The target is an acylphosphatase from Cetobacterium, a member of a family of small enzymes that hydrolyse acyl phosphates. The sequence used here may represent one domain of the protein.

Target sequence: MKTYHFIIKGEVQGVGYRITAYLNATRLGITGSVKNLSNDNVEVFAQGDEKIIDNFKKYLKIGSSMSRVSEIDEDILDKPEFKDFQVIY

The binder is a 94-residue minibinder, with this starting sequence: SEKINLTEEEKQQVFDIVFEKFKPLLYVLKKNLNNPKVQQIVAKKMKDLFKLVRFLYIKGVFTEDTIDKLFLKVYLKGKELDPEVADIFKKNIQ

Predicted starting complex, target first:
Amino acid sequence: MKTYHFIIKGEVQGVGYRITAYLNATRLGITGSVKNLSNDNVEVFAQGDEKIIDNFKKYLKIGSSMSRVSEIDEDILDKPEFKDFQVIY
Amino acid sequence: SEKINLTEEEKQQVFDIVFEKFKPLLYVLKKNLNNPKVQQIVAKKMKDLFKLVRFLYIKGVFTEDTIDKLFLKVYLKGKELDPEVADIFKKNIQ
Repeated sequence: MKTYHFIIKGEVQGVGYRITAYLNATRLGITGSVKNLSNDNVEVFAQGDEKIIDNFKKYLKIGSSMSRVSEIDEDILDKPEFKDFQVIY
Repeated sequence: SEKINLTEEEKQQVFDIVFEKFKPLLYVLKKNLNNPKVQQIVAKKMKDLFKLVRFLYIKGVFTEDTIDKLFLKVYLKGKELDPEVADIFKKNIQ
């Protein structure tokens, strides 16, 4: 299934970024996951309609009130269907 | 940096205290959904609480998981009162 893969760079850990992404994805009906990486980046997988994904990308760039997003790398992958949007710990 | 060493029980007590600081702000929002001036006052108080949450994270009292659980709990409490209260809280954490 077409899956958007985002690597979020900046000051994005310890700032409520994952829960912010979760709440926005759930409201938009996007499935996937968000995870902190060991290199201080955040990884997002997202499945959904292209127009809805475009809106989600705007929220990913804004982040949380305590975050600073400097760059988002985007790629498209083929992954099994996600049933919901999950924060991965 | 200097960490604050607490037991797991003490960390849970701190979590509960911080959650109880958010609750009154949610009730004020519920009573003032059509009052932008009150909402701005609540937003300022919420930003102060966000700084407290970050301080607790830096000091090792909260993990990132703790922050997620706390904000979700606040969001769900807001939604229980009124979906618009939850939406306002979500905008404040953005």

The site on the target comprises the loop from Gln13 to Gly16, the helix face from Arg18 to Arg27, and a second loop containing Ser65 and Met66, with Asn36, Tyr59 and Tyr89 nearby. All structures and effects on binding described here are a computational model's estimates, presumably reasonable but not measured. Each trial is compared with the baseline, the best design up to that point.

## Trial 1: E64D

E64D moves predicted binding sharply upward. The starting design cannot be placed on the target with confidence, whereas binder Asp64, in helix 3, lies against target Gln13, forms a salt bridge with Arg18, and hydrogen-bonds to Asn36 and the Gly14 backbone. Since the charge is unchanged, the shorter side chain probably fits better beside this loop. The edit is carried forward.

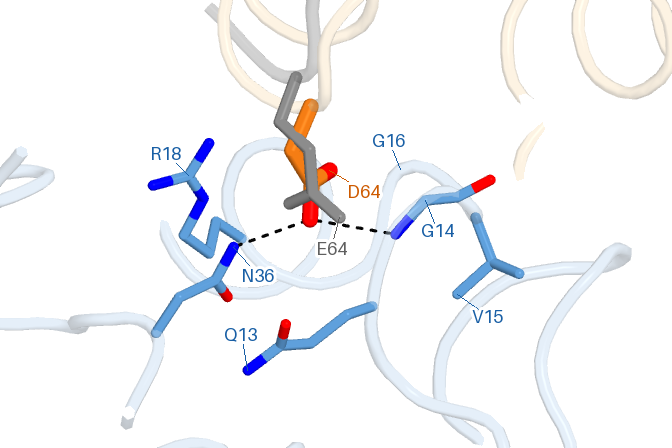
E64D beside target Gln13, Gly14, Arg18 and Asn36, with the old side chain gray, the new one orange and target residues blue. Throughout, dashed lines are the polar contacts of just the one model drawn; only those that persist from model to model count as bonds in the text.

## Trial 2: D65S

When D65S is applied, modelled binding weakens greatly. Binder Asp65, in helix 3, pairs with target Arg18 and rests against Tyr89; with serine, the binder has no reliable placement. Serine is polar but uncharged, so the salt bridge may be needed to orient the helix. The baseline stands.

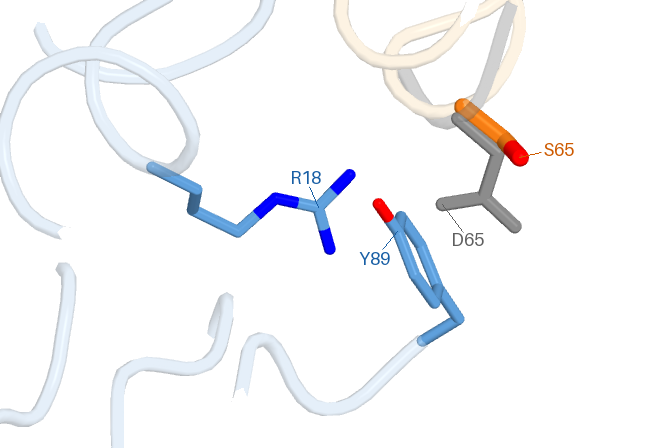
D65S with target Arg18 and Tyr89.

## Trial 3: K90L

K90L is predicted to bind far more tightly than the baseline. Binder Lys90, in helix 4, touches target Leu23 and hydrogen-bonds to Asn24, but sits close to the like-charged Arg27. Leucine fits against all three, and removing the repulsion while adding nonpolar surface plausibly outweighs the lost hydrogen bond. The edit is kept, although binder Asp64 loses its salt bridge to target Arg18.

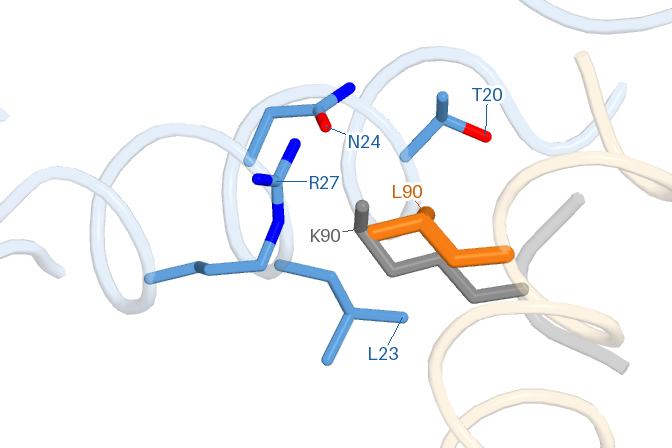
K90L with target Thr20, Leu23, Asn24 and Arg27.

## Trial 4: D64E

Computed binding deteriorates after D64E. Binder Glu64 keeps the hydrogen bonds to target Gly14 and Asn36, and adds packing and a salt bridge with Arg18. Elsewhere, however, binder Ile67, Asp68 and Leu90 lose their packing against target Gly14, Arg18 and Arg27, respectively. The longer side chain may make its own contacts at the expense of the wider fit. Aspartate stays.

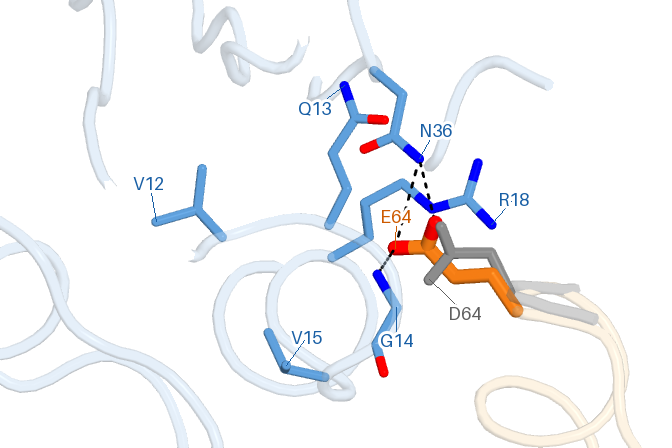
D64E with target Gln13, Gly14, Arg18 and Asn36.

## Trial 5: F71Y

With F71Y, affinity is expected to increase. The binder's helix 3 ring stays against target Gly16 and Ile19 but leaves Met66, which binder Lys51 now contacts. Binder Arg54 gains a hydrogen bond to the target Gln13 backbone, while binder Gln94 loses its backbone bond to target Ser65. The new hydroxyl has no evident partner, so the benefit may come from a shift in seating. The edit joins the baseline.

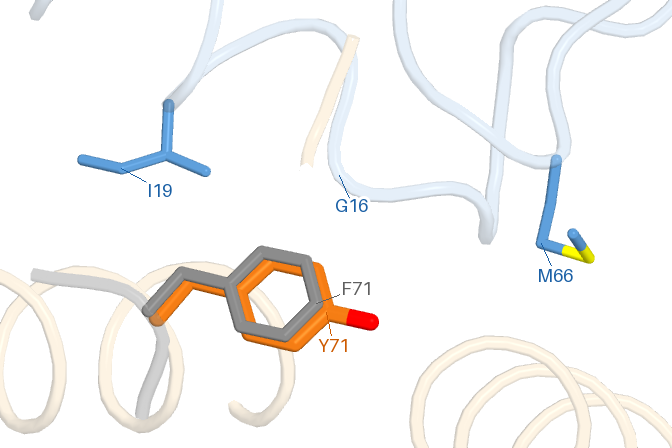
F71Y with target Gly16, Ile19 and Met66.

## Trial 6: Y71L

For Y71L, the predicted direction of binding is downward. Binder Leu71 still meets target Ile19 but no longer reaches Gly16, and binder Lys51 parts from target Met66. Glycine leaves the backbone exposed, and a flat aromatic ring probably covers it better than a shorter, branched side chain. Tyrosine is retained.

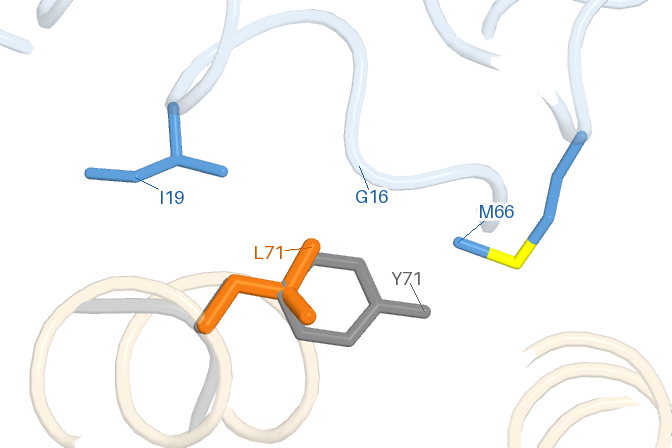
Y71L with target Gly16, Ile19 and Met66.

## Trial 7: Y57L

Once Y57L is applied, binding is expected to weaken substantially. Either residue at this helix 2 position touches target Gly14. The differences lie elsewhere: binder Phe50 loses target Ser65 and Met66, and binder Lys51 also loses Met66, although binder Gln94 regains its backbone bond to target Ser65. The tyrosine may help set how helix 2 lies across the site. The edit is dropped.

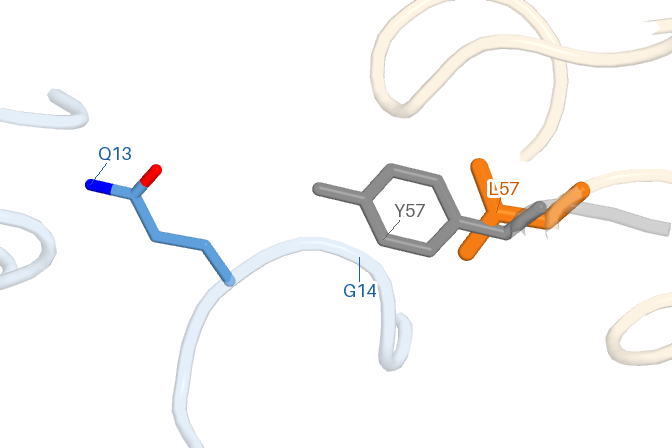
Y57L with target Gln13 and Gly14.

## Trial 8: D64E

D64E, now in a binder carrying Tyr71, gives looser predicted binding than the baseline. Glutamate preserves the contacts with target Gln13, Gly14 and Asn36 and also touches Arg18, while binder Leu90's helix 4 neighbour Ile93 reaches target Ser64. These contacts do not explain the decline, but it agrees with the earlier comparisons of the two acids. Aspartate again stays.

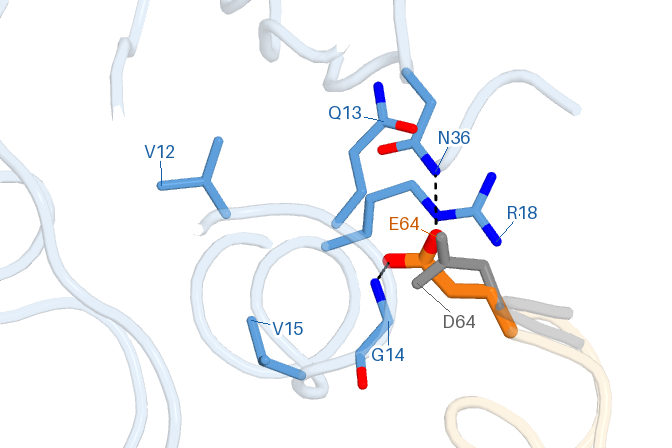
D64E beside target Val12 to Val15, Arg18 and Asn36.

## Trial 9: D68Y

Modelled binding deteriorates severely after D68Y. Binder Asp68, in helix 3, lies against target Arg18 and Ile19 and forms a salt bridge with the arginine. Tyrosine extends the packing to target Val87 and Tyr89 but cannot supply the charge. Binder Asp64 picks up a salt bridge to target Arg18 and binder Lys69 meets target Tyr89, while binder Phe50 loses target Ser65. The added contacts apparently cannot replace an acid at this position, and the baseline is unchanged.

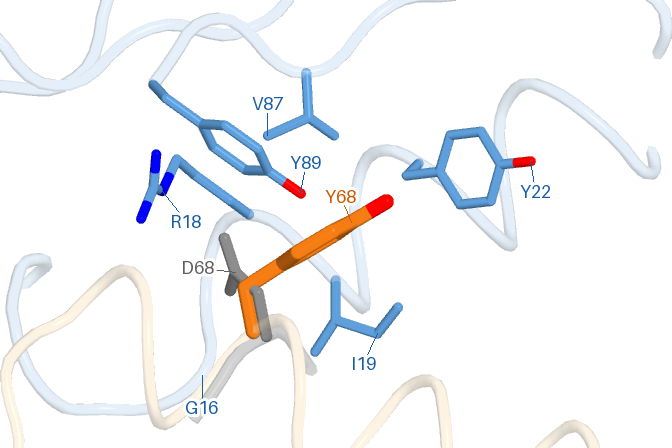
D68Y with target Arg18, Ile19, Val87 and Tyr89.

## Trial 10: F50H

With F50H, predicted affinity decreases. Binder Phe50, in helix 2, sits against target Ser65 and Met66, whereas histidine only grazes them. Methionine generally associates well with aromatic faces, and the smaller, more polar histidine ring is probably a poorer partner. Phenylalanine is kept.

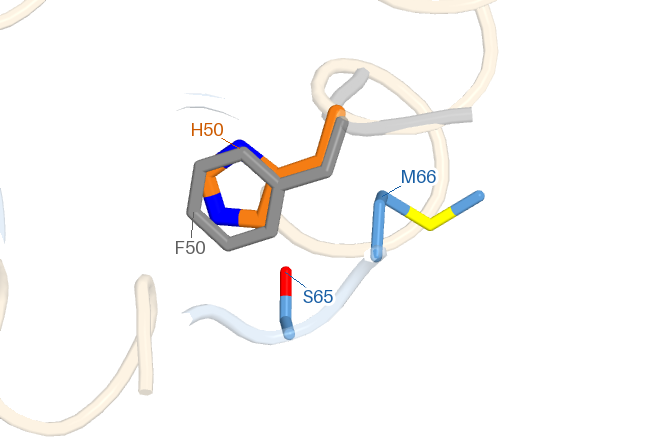
F50H with target Ser65 and Met66.

## Trial 11: Y57R

Y57R sends computed binding downward. Arginine maintains the contact with target Gly14, but target Gln13 loses both its backbone hydrogen bond from binder Arg54 and its packing with binder Asp64. Binder Ile93 gains a contact with target Ser64. A flexible, charged chain may support the neighbouring loop contacts less well than a rigid ring. The edit is not adopted.

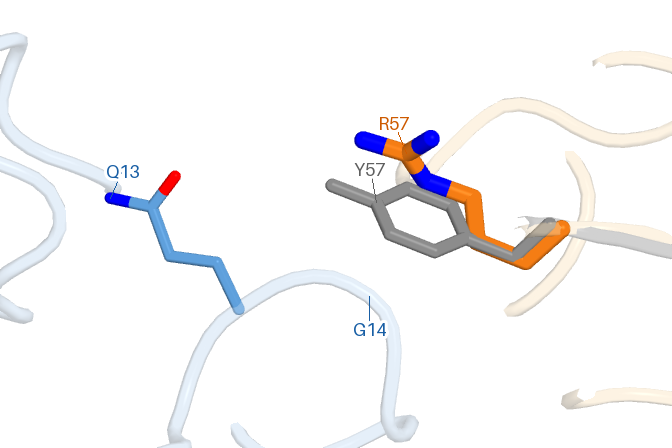
Y57R with target Gln13 and Gly14.

## Trial 12: T7S, L72Y and I93L

When T7S, L72Y and I93L are applied together, predicted binding strengthens. In helix 3, binder Leu72 touches only target Ile19, whereas tyrosine spans Ile19, Tyr22 and Leu23. Binder position 7, in a loop, makes no persistent target contact in either form, and position 93, in helix 4, keeps its backbone hydrogen bond to target Ser65. Wider coverage of the target helix is a plausible cause, but no edit is tested alone. All three are carried forward.

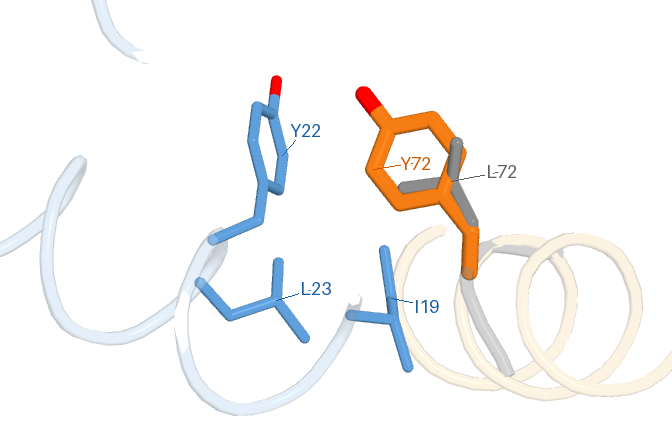
L72Y with target Ile19, Tyr22 and Leu23.

## Trial 13: Y57L

Y57L is expected to bind more loosely than the updated baseline. Leucine again preserves the contact with target Gly14, but binder Arg54 loses its hydrogen bond to the target Gln13 backbone, as it does with Y57R. This suggests that the tyrosine matters through the positioning of other helix 2 residues. It remains in place.

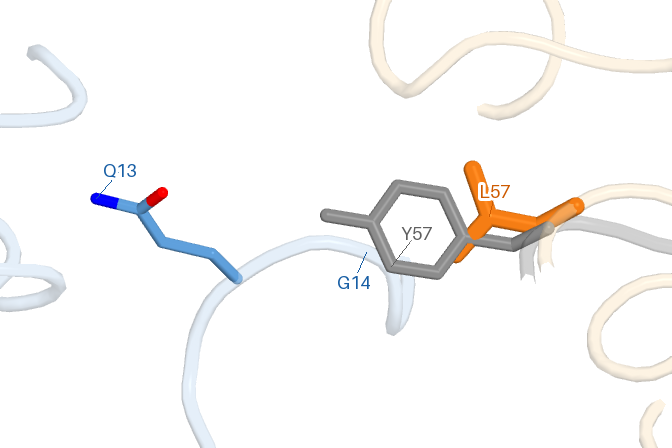
Y57L beside target Gln13 and Gly14.

## Trial 14: I67V

Predicted binding declines after I67V. Binder Ile67, in helix 3, contacts target Gly14, and valine contacts both Gly14 and Val15. However, binder Arg54 loses a hydrogen bond to the target Gly14 backbone. The smaller side chain may let the loop settle differently, at the cost of that bond. Isoleucine is retained.

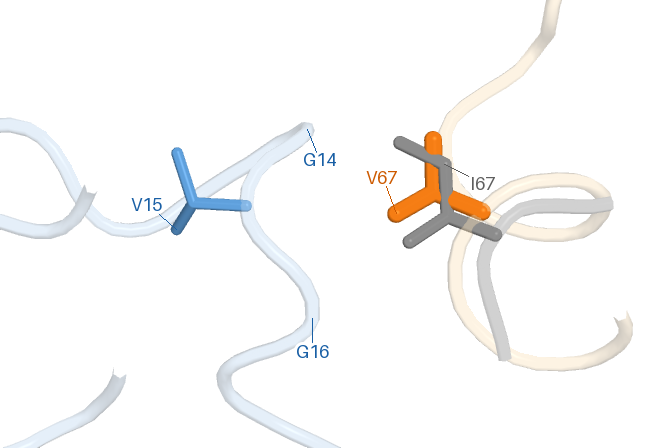
I67V with target Gly14, Val15 and Gly16.

## Trial 15: F50M, D65E and Y72I

With F50M, D65E and Y72I combined, affinity is expected to fall steeply. Binder Met50 only brushes target Ser65 and Met66. Binder Glu65 keeps target Tyr89 but loses the salt bridge to Arg18, and binder Ile72 keeps target Ile19 but loses Tyr22 and Leu23. Binder Lys47 and Asp68 also lose packing, while Leu93 gains target Thr20. Several parts of the interface erode at once, so the loss cannot be assigned to one edit. None is kept.

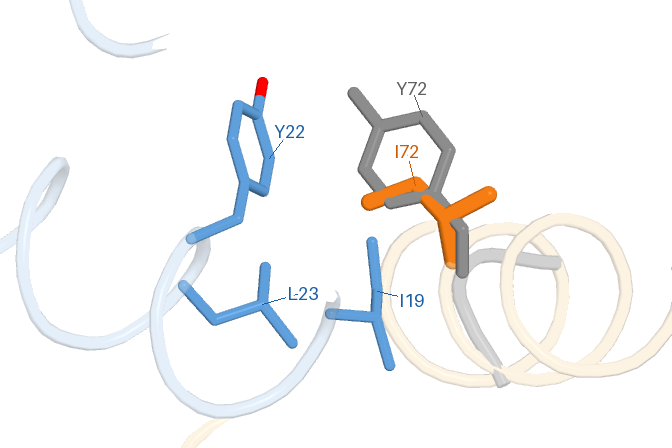
Y72I with target Ile19, Tyr22 and Leu23.

## Trial 16: K47L

K47L produces no clear movement in predicted binding. Binder Lys47, in helix 2, lies against target Met66, while leucine makes only marginal contact with Ser65 and Met66. Neither the lysine's charge nor its packing seems to contribute much. The baseline keeps lysine.

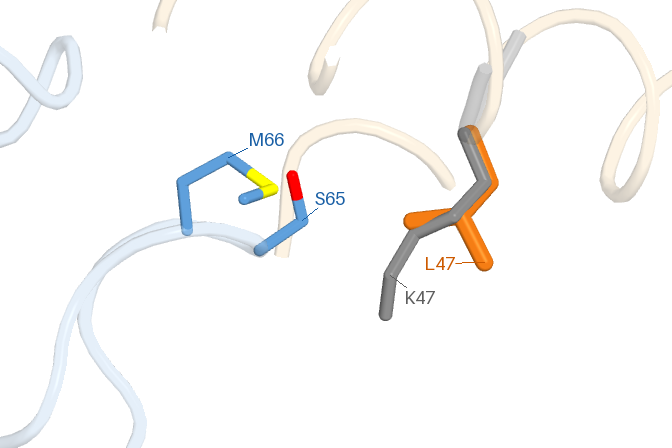
K47L with target Ser65 and Met66.

## Trial 17: F50R, Y57H and D64W

When F50R, Y57H and D64W are applied, modelled binding weakens drastically, and the binder's position becomes uncertain. The original residues contact both target loops and Asn36. Tryptophan may crowd the space beside target Gly14, and arginine may suit target Met66 poorly, but the three effects cannot be separated. The baseline stands.

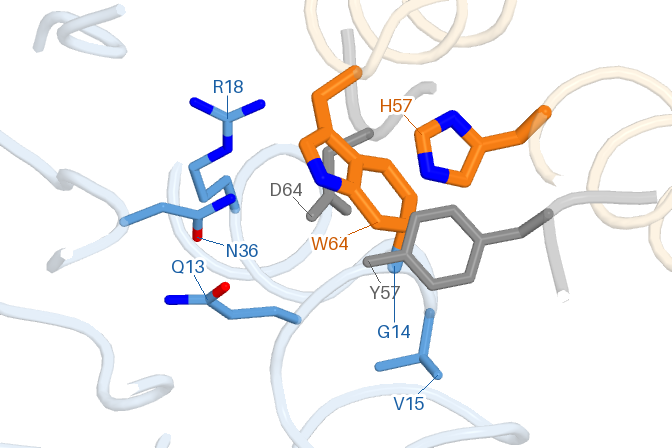
D64W and Y57H with target Gln13, Gly14, Arg18 and Asn36.

## Trial 18: D64S, K79E and L81I

The combination of D64S, K79E and L81I is predicted to bind far more loosely than the baseline, and yields no dependable arrangement of the complex. Of these binder residues, all in helix 3, only Asp64 consistently touches the target in the baseline. Lys79 and Leu81 could still matter through charge or folding, so contacts alone do not identify the cause. The edits are discarded.

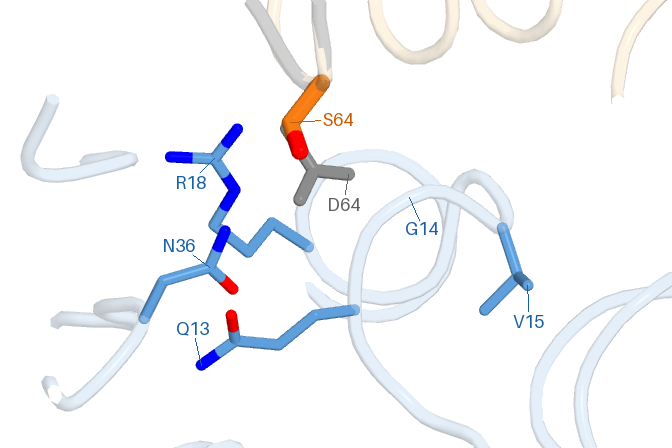
D64S with target Gln13, Gly14, Arg18 and Asn36.

## Trial 19: D64S

Computed binding remains comparable after D64S alone. Binder Ser64 gives up target Gln13 and Asn36, but keeps the hydrogen bond to the Gly14 backbone and adds one from its own backbone to target Arg18. Binder Asp68 also gains target Tyr89. A short polar side chain thus appears sufficient here, and the loss in trial 18 probably involves K79E, L81I or an interaction among the edits. The baseline keeps aspartate.

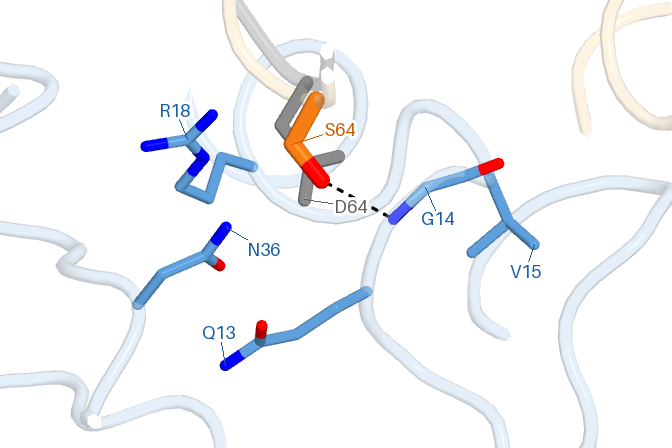
D64S beside target Gln13 to Val15, Arg18 and Asn36.

## What the predictions favor

The best design overall is that of trial 12, which carries T7S, E64D, F71Y, L72Y, K90L and I93L. It is predicted to bind far better than the start, and its interface is modelled with confidence.

Final sequence: SEKINLSEEEKQQVFDIVFEKFKPLLYVLKKNLNNPKVQQIVAKKMKDLFKLVRFLYIKGVFTDDTIDKLYYKVYLKGKELDPEVADIFLKNLQ

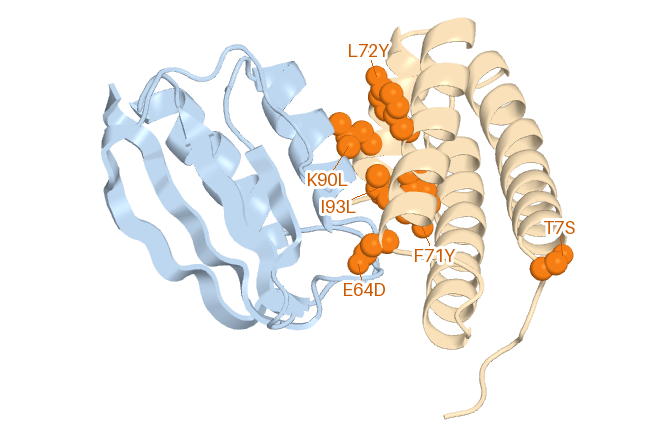
The final complex, with the target pale blue, the binder pale orange and side chains that differ from the start as orange spheres.

The predictions favor a binder whose helix 3 presents both acids and aromatic rings. Aspartates at binder positions 65 and 68 pair with target Arg18, and the uncharged replacement tried at each is very costly. Binder position 64 prefers a short polar residue that hydrogen-bonds to the target Gly14 backbone, with serine about as good as aspartate. Binder Tyr71, Tyr72 and Tyr75 together cover target Gly16, Ile19, Tyr22 and Leu23, although only the first is tested individually.

At the target loops, the favored binder residues are Tyr57 and Ile67 against Gly14, and Phe50 against Ser65 and Met66. Binder Arg54 and the Leu93 backbone add hydrogen bonds to the target main chain, while binder position 47 tolerates leucine. Near target Leu23 and Arg27, binder position 90 does best with the nonpolar leucine.

The predictions argue against a positive charge beside target Arg27, a longer side chain at binder position 64, a shorter one at 67, and smaller or nonaromatic replacements for the rings at 50, 57 and 71. They also disfavor extra contacts at one position when these cost a salt bridge, a hydrogen bond or packing that the rest of the interface appears to rely on.